# A nanobody against an Oleeae dirigent protein

An aspartate on a target loop sat at the heart of this site, between a glycine-containing turn and a strand face of hydrophobic and charged side chains. The target was a dirigent protein from Oleeae, possibly one domain of it. All structures and binding outcomes here are in silico predictions, not measurements.

Target: MHIFIQDEVGDANPTVWEVARSNITSTSPTSFGQVRVLDNLLTVGPDRNSQRVGRAQGLIAFADLQESTLTMNLNFVFTSGQYNGSTLCMLGRNPLGNQYRELAIVGGTGVF

Starting nanobody: QVQLQESGGGLVQAGGSLRLSCTASGRTSSIYVMGWFRQAPGKDREFVAAIKWSSGRTDNAGSVKGRFTISRDNAKNTVYLQMNSLKPEDTAVYYCAARFFFGSRREGDYQYWGQGTQVTVSS

The two are predicted to dock like this:
Amino acid sequence: MHIFIQDEVGDANPTVWEVARSNITSTSPTSFGQVRVLDNLLTVGPDRNSQRVGRAQGLIAFADLQESTLTMNLNFVFTSGQYNGSTLCMLGRNPLGNQYRELAIVGGTGVF
Amino acid sequence: QVQLQESGGGLVQAGGSLRLSCTASGRTSSIYVMGWFRQAPGKDREFVAAIKWSSGRTDNAGSVKGRFTISRDNAKNTVYLQMNSLKPEDTAVYYCAARFFFGSRREGDYQYWGQGTQVTVSS
């Protein structure tokens, strides 16, 4: 299964919002302590106009003092297609400087 | 770490054009969005334009739509801002910025910043 989380480039109505920051976040080279919540479109292909299958919803936070690294908790909520009504839960560490990143699927509902 | 270096600023007459460049170096493989912000004297820094690195999809602030065009050259790790029909109100320091993951047009979502380049539009 391949799914794509679509991001907003600079939309006036953003789907990603900062909800908290530390007093050191502005001077931290790793943005340490910034927390964002997101509700982003899921599609079957990399093109934003490809078939919509659901939403990626949850939170991300910069949680590494040394490197730009996110802790991520996202639910993939399927609202159409063969997985409609099911969810996947992703929880993991995303070291943004690495070429390859793996994050765990730690659960699911419905057909998963 | 990513370093961003702007160039192309200067003095230009109203109605004229200018092209800004921003070259990224360091760990550039993780760049997700490149953007331009500007700050006029006594004002807050504001979003100008952004481009998604992989797809080339762009967004512009309403105040510059139709006059400014952001583009990229992935082989050179460079983003450009073509500024046409310049107005005195466009006078500002222009900053290049990089965002490494999902975010918005808000400056707090951009992790790396250039030192800025001055654009001055005379009437």

Numbering runs sequentially along each chain, without an antibody scheme. Swapped residues are the binder's. Each variant was compared with the reference, the best design up to then, and was dropped unless it replaced it.

## The Asp7 loop and neighbouring strands

Note on tryptophan in place of Tyr32 and glutamate in place of Arg99: predicted binding fell sharply, with no reliable pose. Tyr32 in CDR1 had rested against target Asp7, and Arg99 in CDR3 had formed a salt bridge with it. Charge repulsion was a plausible cause, though tryptophan may have contributed.

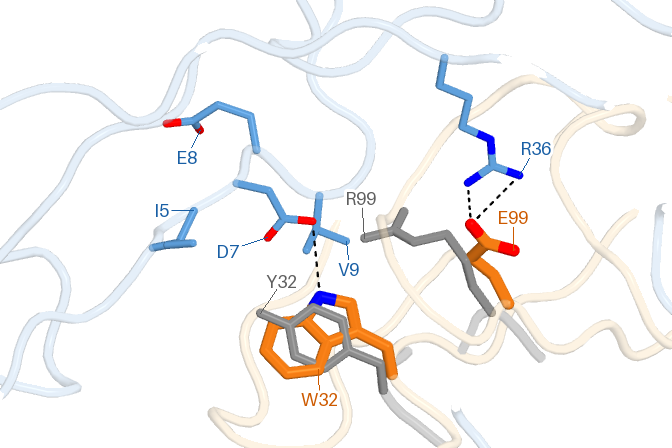
Glutamate for Arg99 and tryptophan for Tyr32 near target Asp7, Glu8 and Val9, with old side chains gray, new ones orange and target residues blue. These views use one predicted model apiece and draw its polar contacts as dashes; the text counts only contacts that most of the models share.

Tried glutamate in place of Asp109 and leucine in place of Tyr112, both in CDR3; binding held about steady, per model. Glu109 lost the salt bridge to target Arg36 but kept its packing and backbone hydrogen bond there. Leu112 gave up a hydrogen bond to target Ser68. Neither lost bond appeared essential.

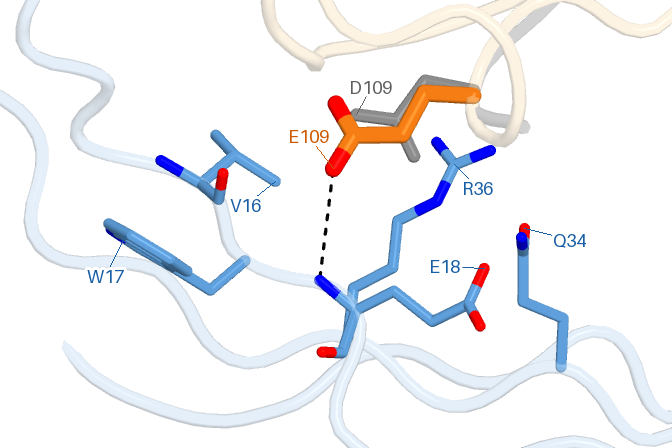
Glutamate for Asp109 near target Glu18, Gln34 and Arg36.

The short version for leucine in place of both Phe101 and Phe102: much worse predicted binding. In CDR3, Phe101 had covered target Ile60, Leu70, Met72 and Leu96, and Phe102 had met Ile5, Asp7 and Leu38. Shrinking both perhaps left this largely hydrophobic surface underfilled, and no convincing pose emerged.

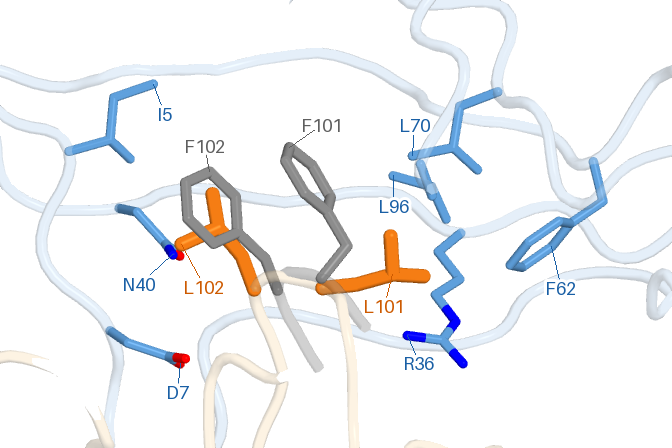
Leucines for Phe101 and Phe102 near target Ile5, Asp7, Leu70 and Leu96.

## CDR3 and its flanking loops

With aspartate in place of Ser30, glycine in place of Asp109 and arginine in place of Tyr110, predicted binding dropped steeply. Ser30 in CDR1 had hydrogen-bonded to the backbone of target Leu96, Asp109 had engaged Arg36, and Tyr110 had only grazed Val9. Glycine might have loosened CDR3, but the pose was too uncertain to tell.

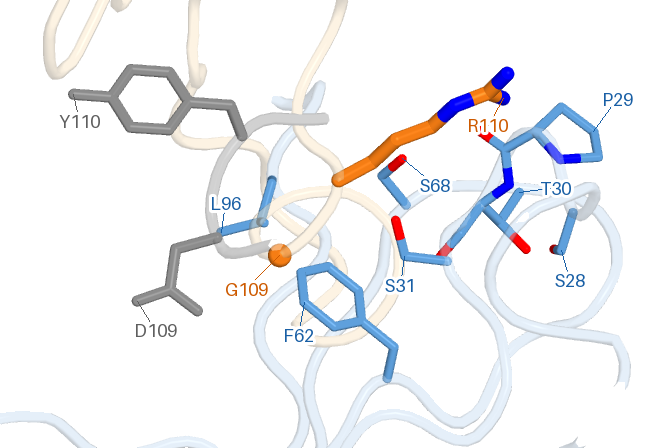
Glycine for Asp109 and arginine for Tyr110, overlaid on the reference pose, with target Pro29, Ser31 and Phe62.

Tried tyrosine in place of Ala50, asparagine in place of Gly103 and tryptophan in place of Arg105; modelled binding fell far, leaving no dependable pose. Ala50 in CDR2 had skimmed target Val9. In CDR3, Gly103 had bonded through its backbone to target Asp7, and Arg105 to the backbone of Gly10. The added bulk may have crowded that loop.

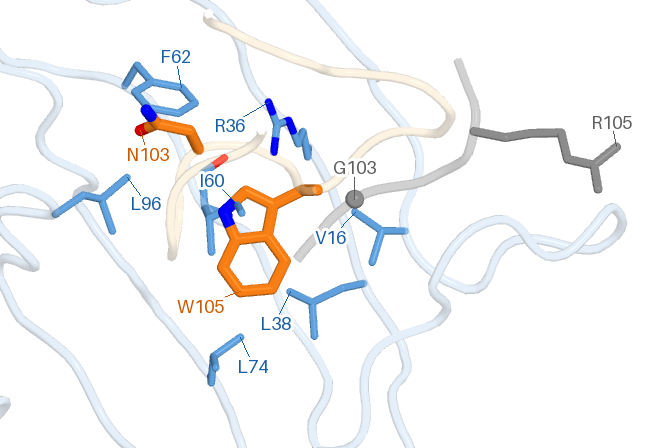
Asparagine for Gly103 and tryptophan for Arg105, overlaid on the reference pose, with target Val16, Arg36 and Leu38.

For lysine in place of Tyr32, valine in place of Arg105 and histidine in place of Gln111, predicted binding was much weaker. The originals had touched target Asp7, Gly10 and Phe62, respectively. Lysine could in principle pair with Asp7, but no trustworthy pose showed it.

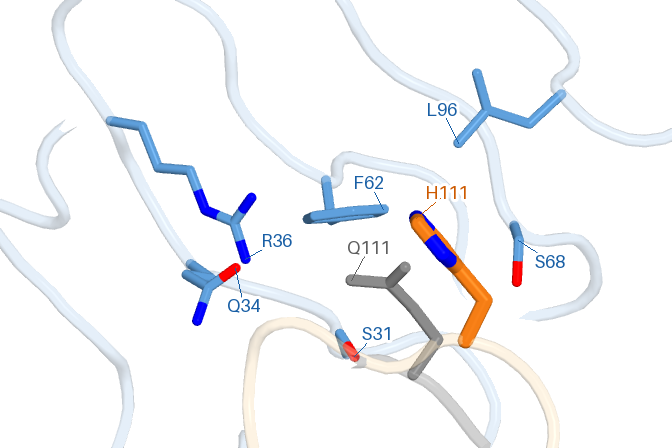
Histidine for Gln111 near target Ser31, Phe62 and Ser68.

Note on isoleucine in place of Phe101 and methionine in place of Asp109: predicted binding went up. Ile101 kept target Ile60, Leu70 and Leu96 but lost Met72. Met109 lay across target Val16, Trp17, Glu18 and Arg36, retaining the backbone bond to Arg36. A neutral, flexible chain probably suited this stretch, where aspartate had sat close to the like-charged Glu18. The pair entered the reference together.

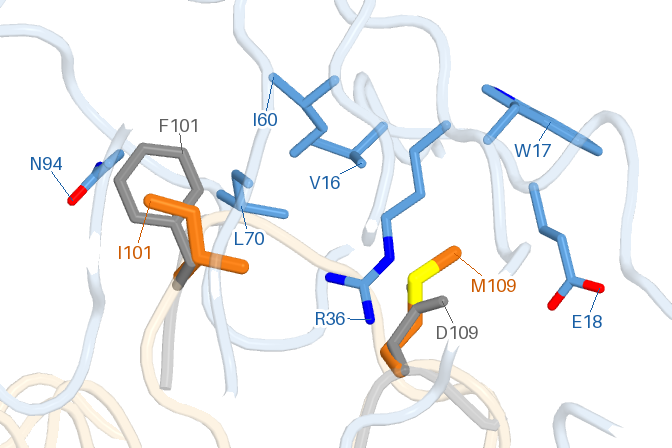
Isoleucine for Phe101 and methionine for Asp109 near target Trp17, Glu18, Arg36 and Ile60.

Tried serine in place of Arg27, asparagine in place of Lys52 and methionine in place of Arg105; binding dropped heavily, per model, without a settled pose. Arg27 in CDR1 had contacted target Gly97, Lys52 in CDR2 Val9, and Arg105 Gly10. Each swap removed a positive charge, possibly costly beside an acidic target loop.

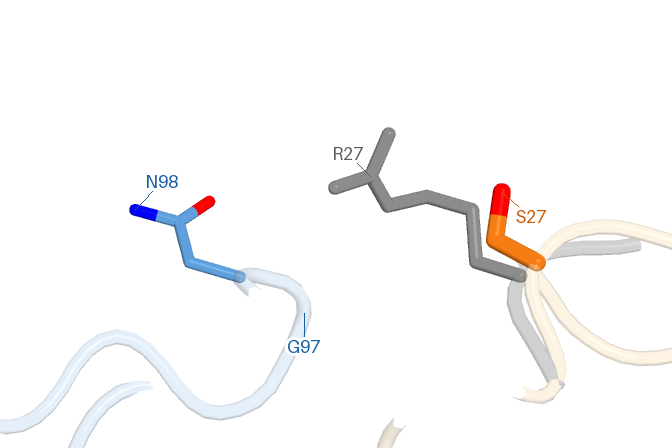
Serine for Arg27, overlaid on the reference pose, near target Gly97 and Asn98.

The short version for glycine in place of Ser30, asparagine in place of Asp59 and arginine in place of Phe102: binding was predicted to be far weaker, with no clear pose. Ser30 had bonded to the backbone of target Leu96 and Asn98, and Asp59 in CDR2 had leaned on Val9 and Gly10. A positive charge where Phe102 had met target Ile5 and Leu38 seemed the likeliest problem.

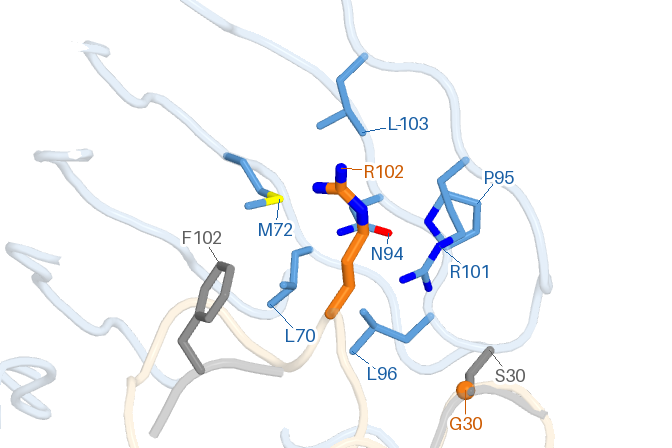
Arginine for Phe102 and glycine for Ser30, overlaid on the reference pose, with target Leu70, Met72 and Leu96.

## The hydrophobic patch and its rim

With isoleucine in place of Phe100 and glutamate in place of Gly108, both in CDR3, predicted binding rose, and both were carried forward. Ile100 stayed against target Leu96. Glu108 kept the backbone bond to target Gln34 and packed against Glu18 despite their like charges. Binder Arg57 regained target Asp7 and Val9, and Ile101 reached Phe62, so the gain may have come from a broader resettling.

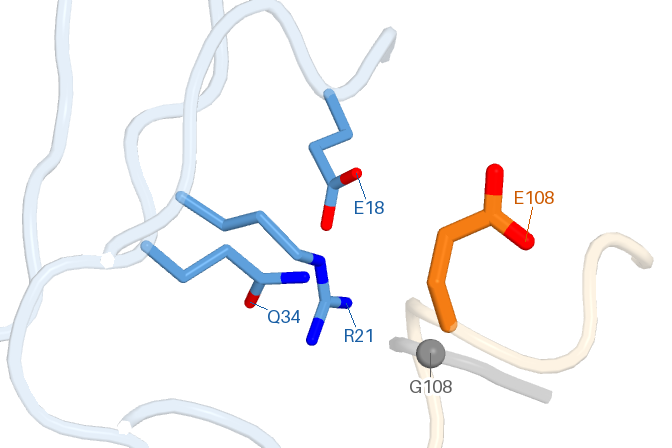
Glutamate for Gly108 near target Glu18, Arg21 and Gln34.

Tried histidine in place of Asp59 and asparagine in place of Gly103; computed binding fell a long way, with no credible pose. Asp59 had contacted target Gly10 and the Asp11 backbone. Asn103 had now featured in two steep losses, suggesting little room beside target Asp7, though it was never tested alone.

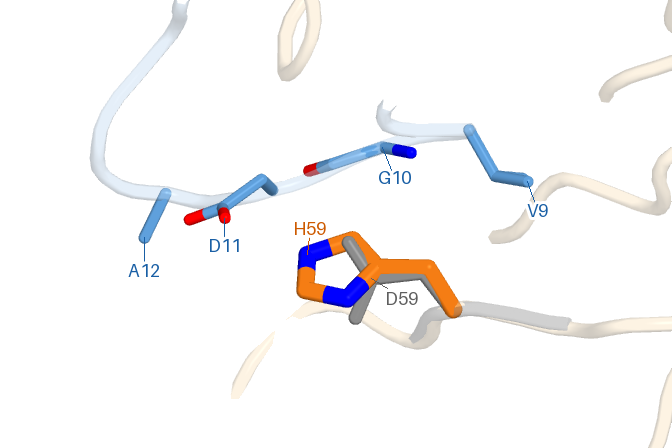
Histidine for Asp59, overlaid on the reference pose, near target Val9, Gly10 and Asp11.

For serine in place of Tyr32 and arginine in place of Tyr112, the predicted result was much poorer binding. Tyr112 had only brushed target Pro29 and Ser68, so losing the Tyr32 ring against Asp7 looked more suspect. The pose was too doubtful to confirm this.

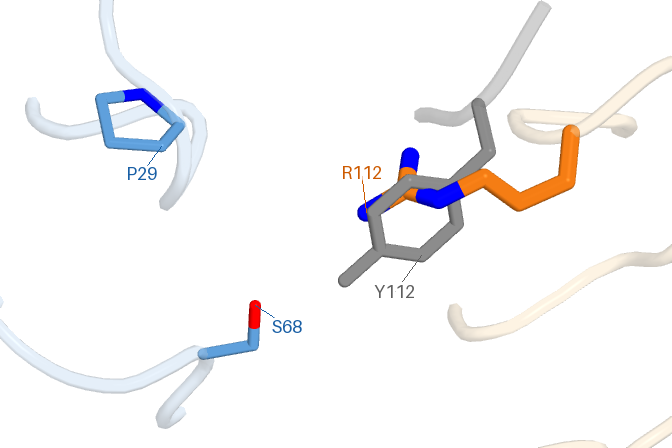
Arginine for Tyr112 near target Pro29 and Ser68.

Note on serine in place of Ile100 and tyrosine in place of Phe102: predicted binding went far down, and the pose became unreliable. Both swaps put hydroxyls where nonpolar side chains had met target Leu96, Ile5 and Leu38. Burying those groups without partners could have been costly.

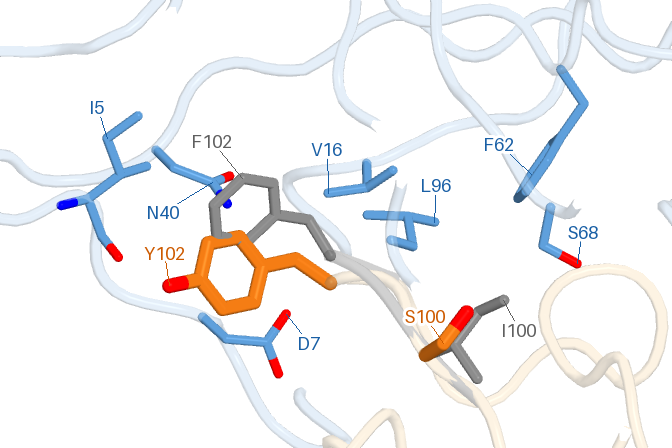
Serine for Ile100 and tyrosine for Phe102, overlaid on the reference pose, with target Ile5, Asp7 and Leu96.

## Around Val9 and Gly10

Tried glutamate in place of Tyr32 and leucine in place of Ala50; binding dropped sharply, per model, with no firm pose. Glutamate may have repelled target Asp7, which Tyr32 had touched. Leucine added bulk where alanine had just reached target Val9.

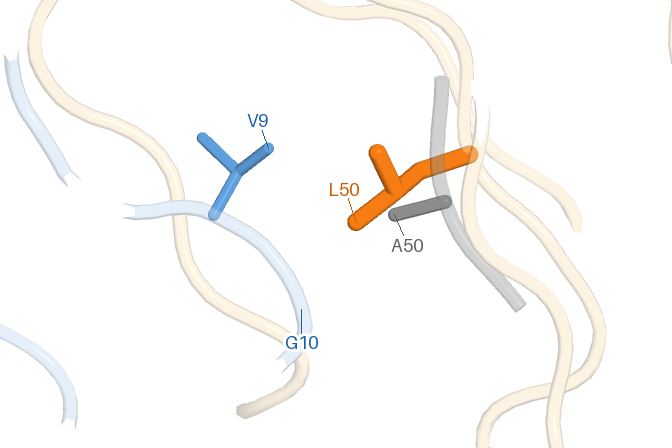
Leucine for Ala50 near target Val9 and Gly10.

The short version for serine in place of Asp59, phenylalanine in place of Ile100 and leucine in place of Ile101: better predicted binding, and all three joined the reference. Ser59 packed against target Val9 and Gly10 and bonded to the Gly10 backbone. Phe100 extended from target Leu96 to Phe62 and Ser68. Leu101 left the hydrophobic patch for target Asp7, while binder Phe102 picked up Ile60 and Tyr32 moved from Asp7 to Leu96. Since Leu101 worked here, the earlier double-leucine loss probably involved Phe102.

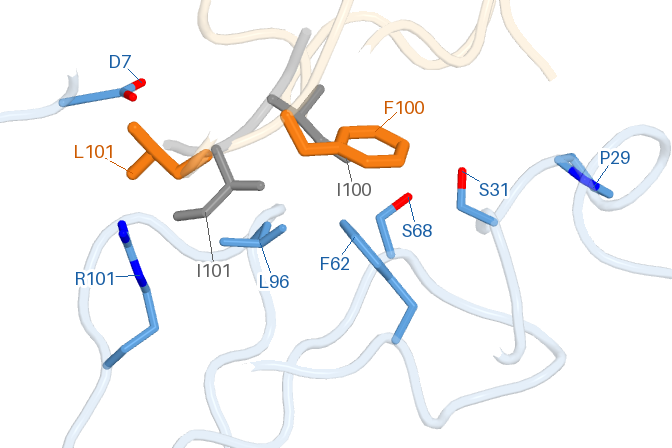
Phenylalanine for Ile100 and leucine for Ile101 near target Asp7, Phe62, Ser68 and Leu96.

With proline in place of Arg105 and histidine in place of Tyr110, predicted binding fell greatly. Pro105 still touched target Gly10 and Asp11 but lost arginine's hydrogen bonds to their backbone, plausibly because proline has no donor. His110 made no lasting contact, where tyrosine had grazed target Val9. Binder Arg27 also lost its salt bridge to target Glu67.

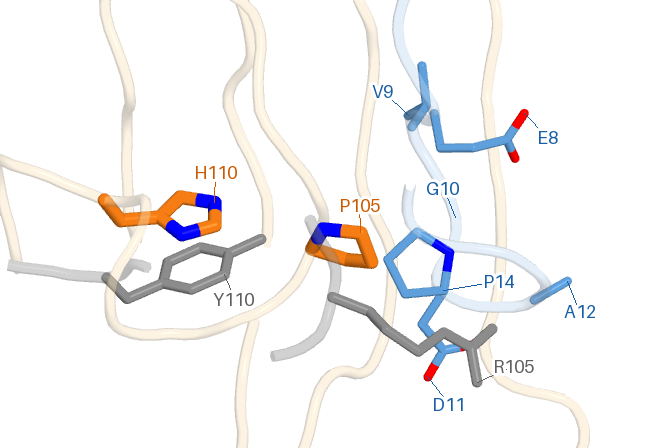
Proline for Arg105 and histidine for Tyr110 near target Val9, Gly10 and Asp11.

## What this target wants

The best design carried Ser59, Leu101, Glu108 and Met109, with Phe100 restored. Its interface was confidently modelled, and its predicted binding was far better than at the start.

Final design: QVQLQESGGGLVQAGGSLRLSCTASGRTSSIYVMGWFRQAPGKDREFVAAIKWSSGRTSNAGSVKGRFTISRDNAKNTVYLQMNSLKPEDTAVYYCAARFLFGSRREEMYQYWGQGTQVTVSS

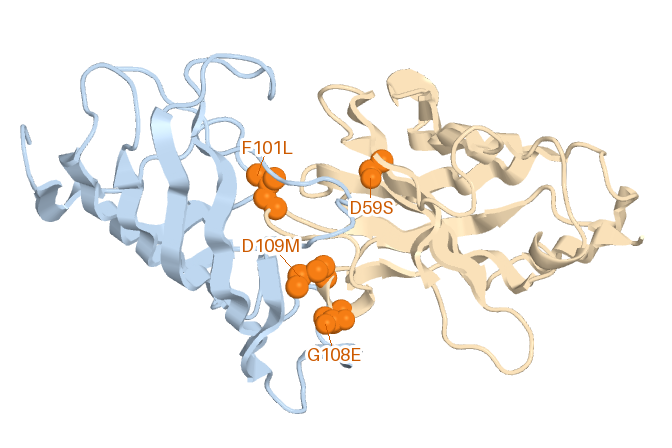
The whole final complex, with the target pale blue, the binder pale orange and side chains that differ from the start as orange spheres.

The predictions favored a CDR3 with Arg99 paired to target Asp7, glycine at 103 beside it, and Arg105 bonding to the Gly10 and Asp11 backbone. They favored hydrophobic side chains at binder positions 100 to 102, especially Phe102 against target Ile5, Leu38, Ile60 and Met72. Methionine suited position 109 along target Val16 to Glu18, and glutamate was accommodated at 108. Outside CDR3, the model preferred Tyr32 near target Leu96 and a small polar residue at 59.

The changes to avoid were acids facing target Asp7, polar groups at 100 or 102, bulk at 50 or 103, and replacing Tyr32 or Arg105. Every variant combined swaps, so each of these preferences remained an inference.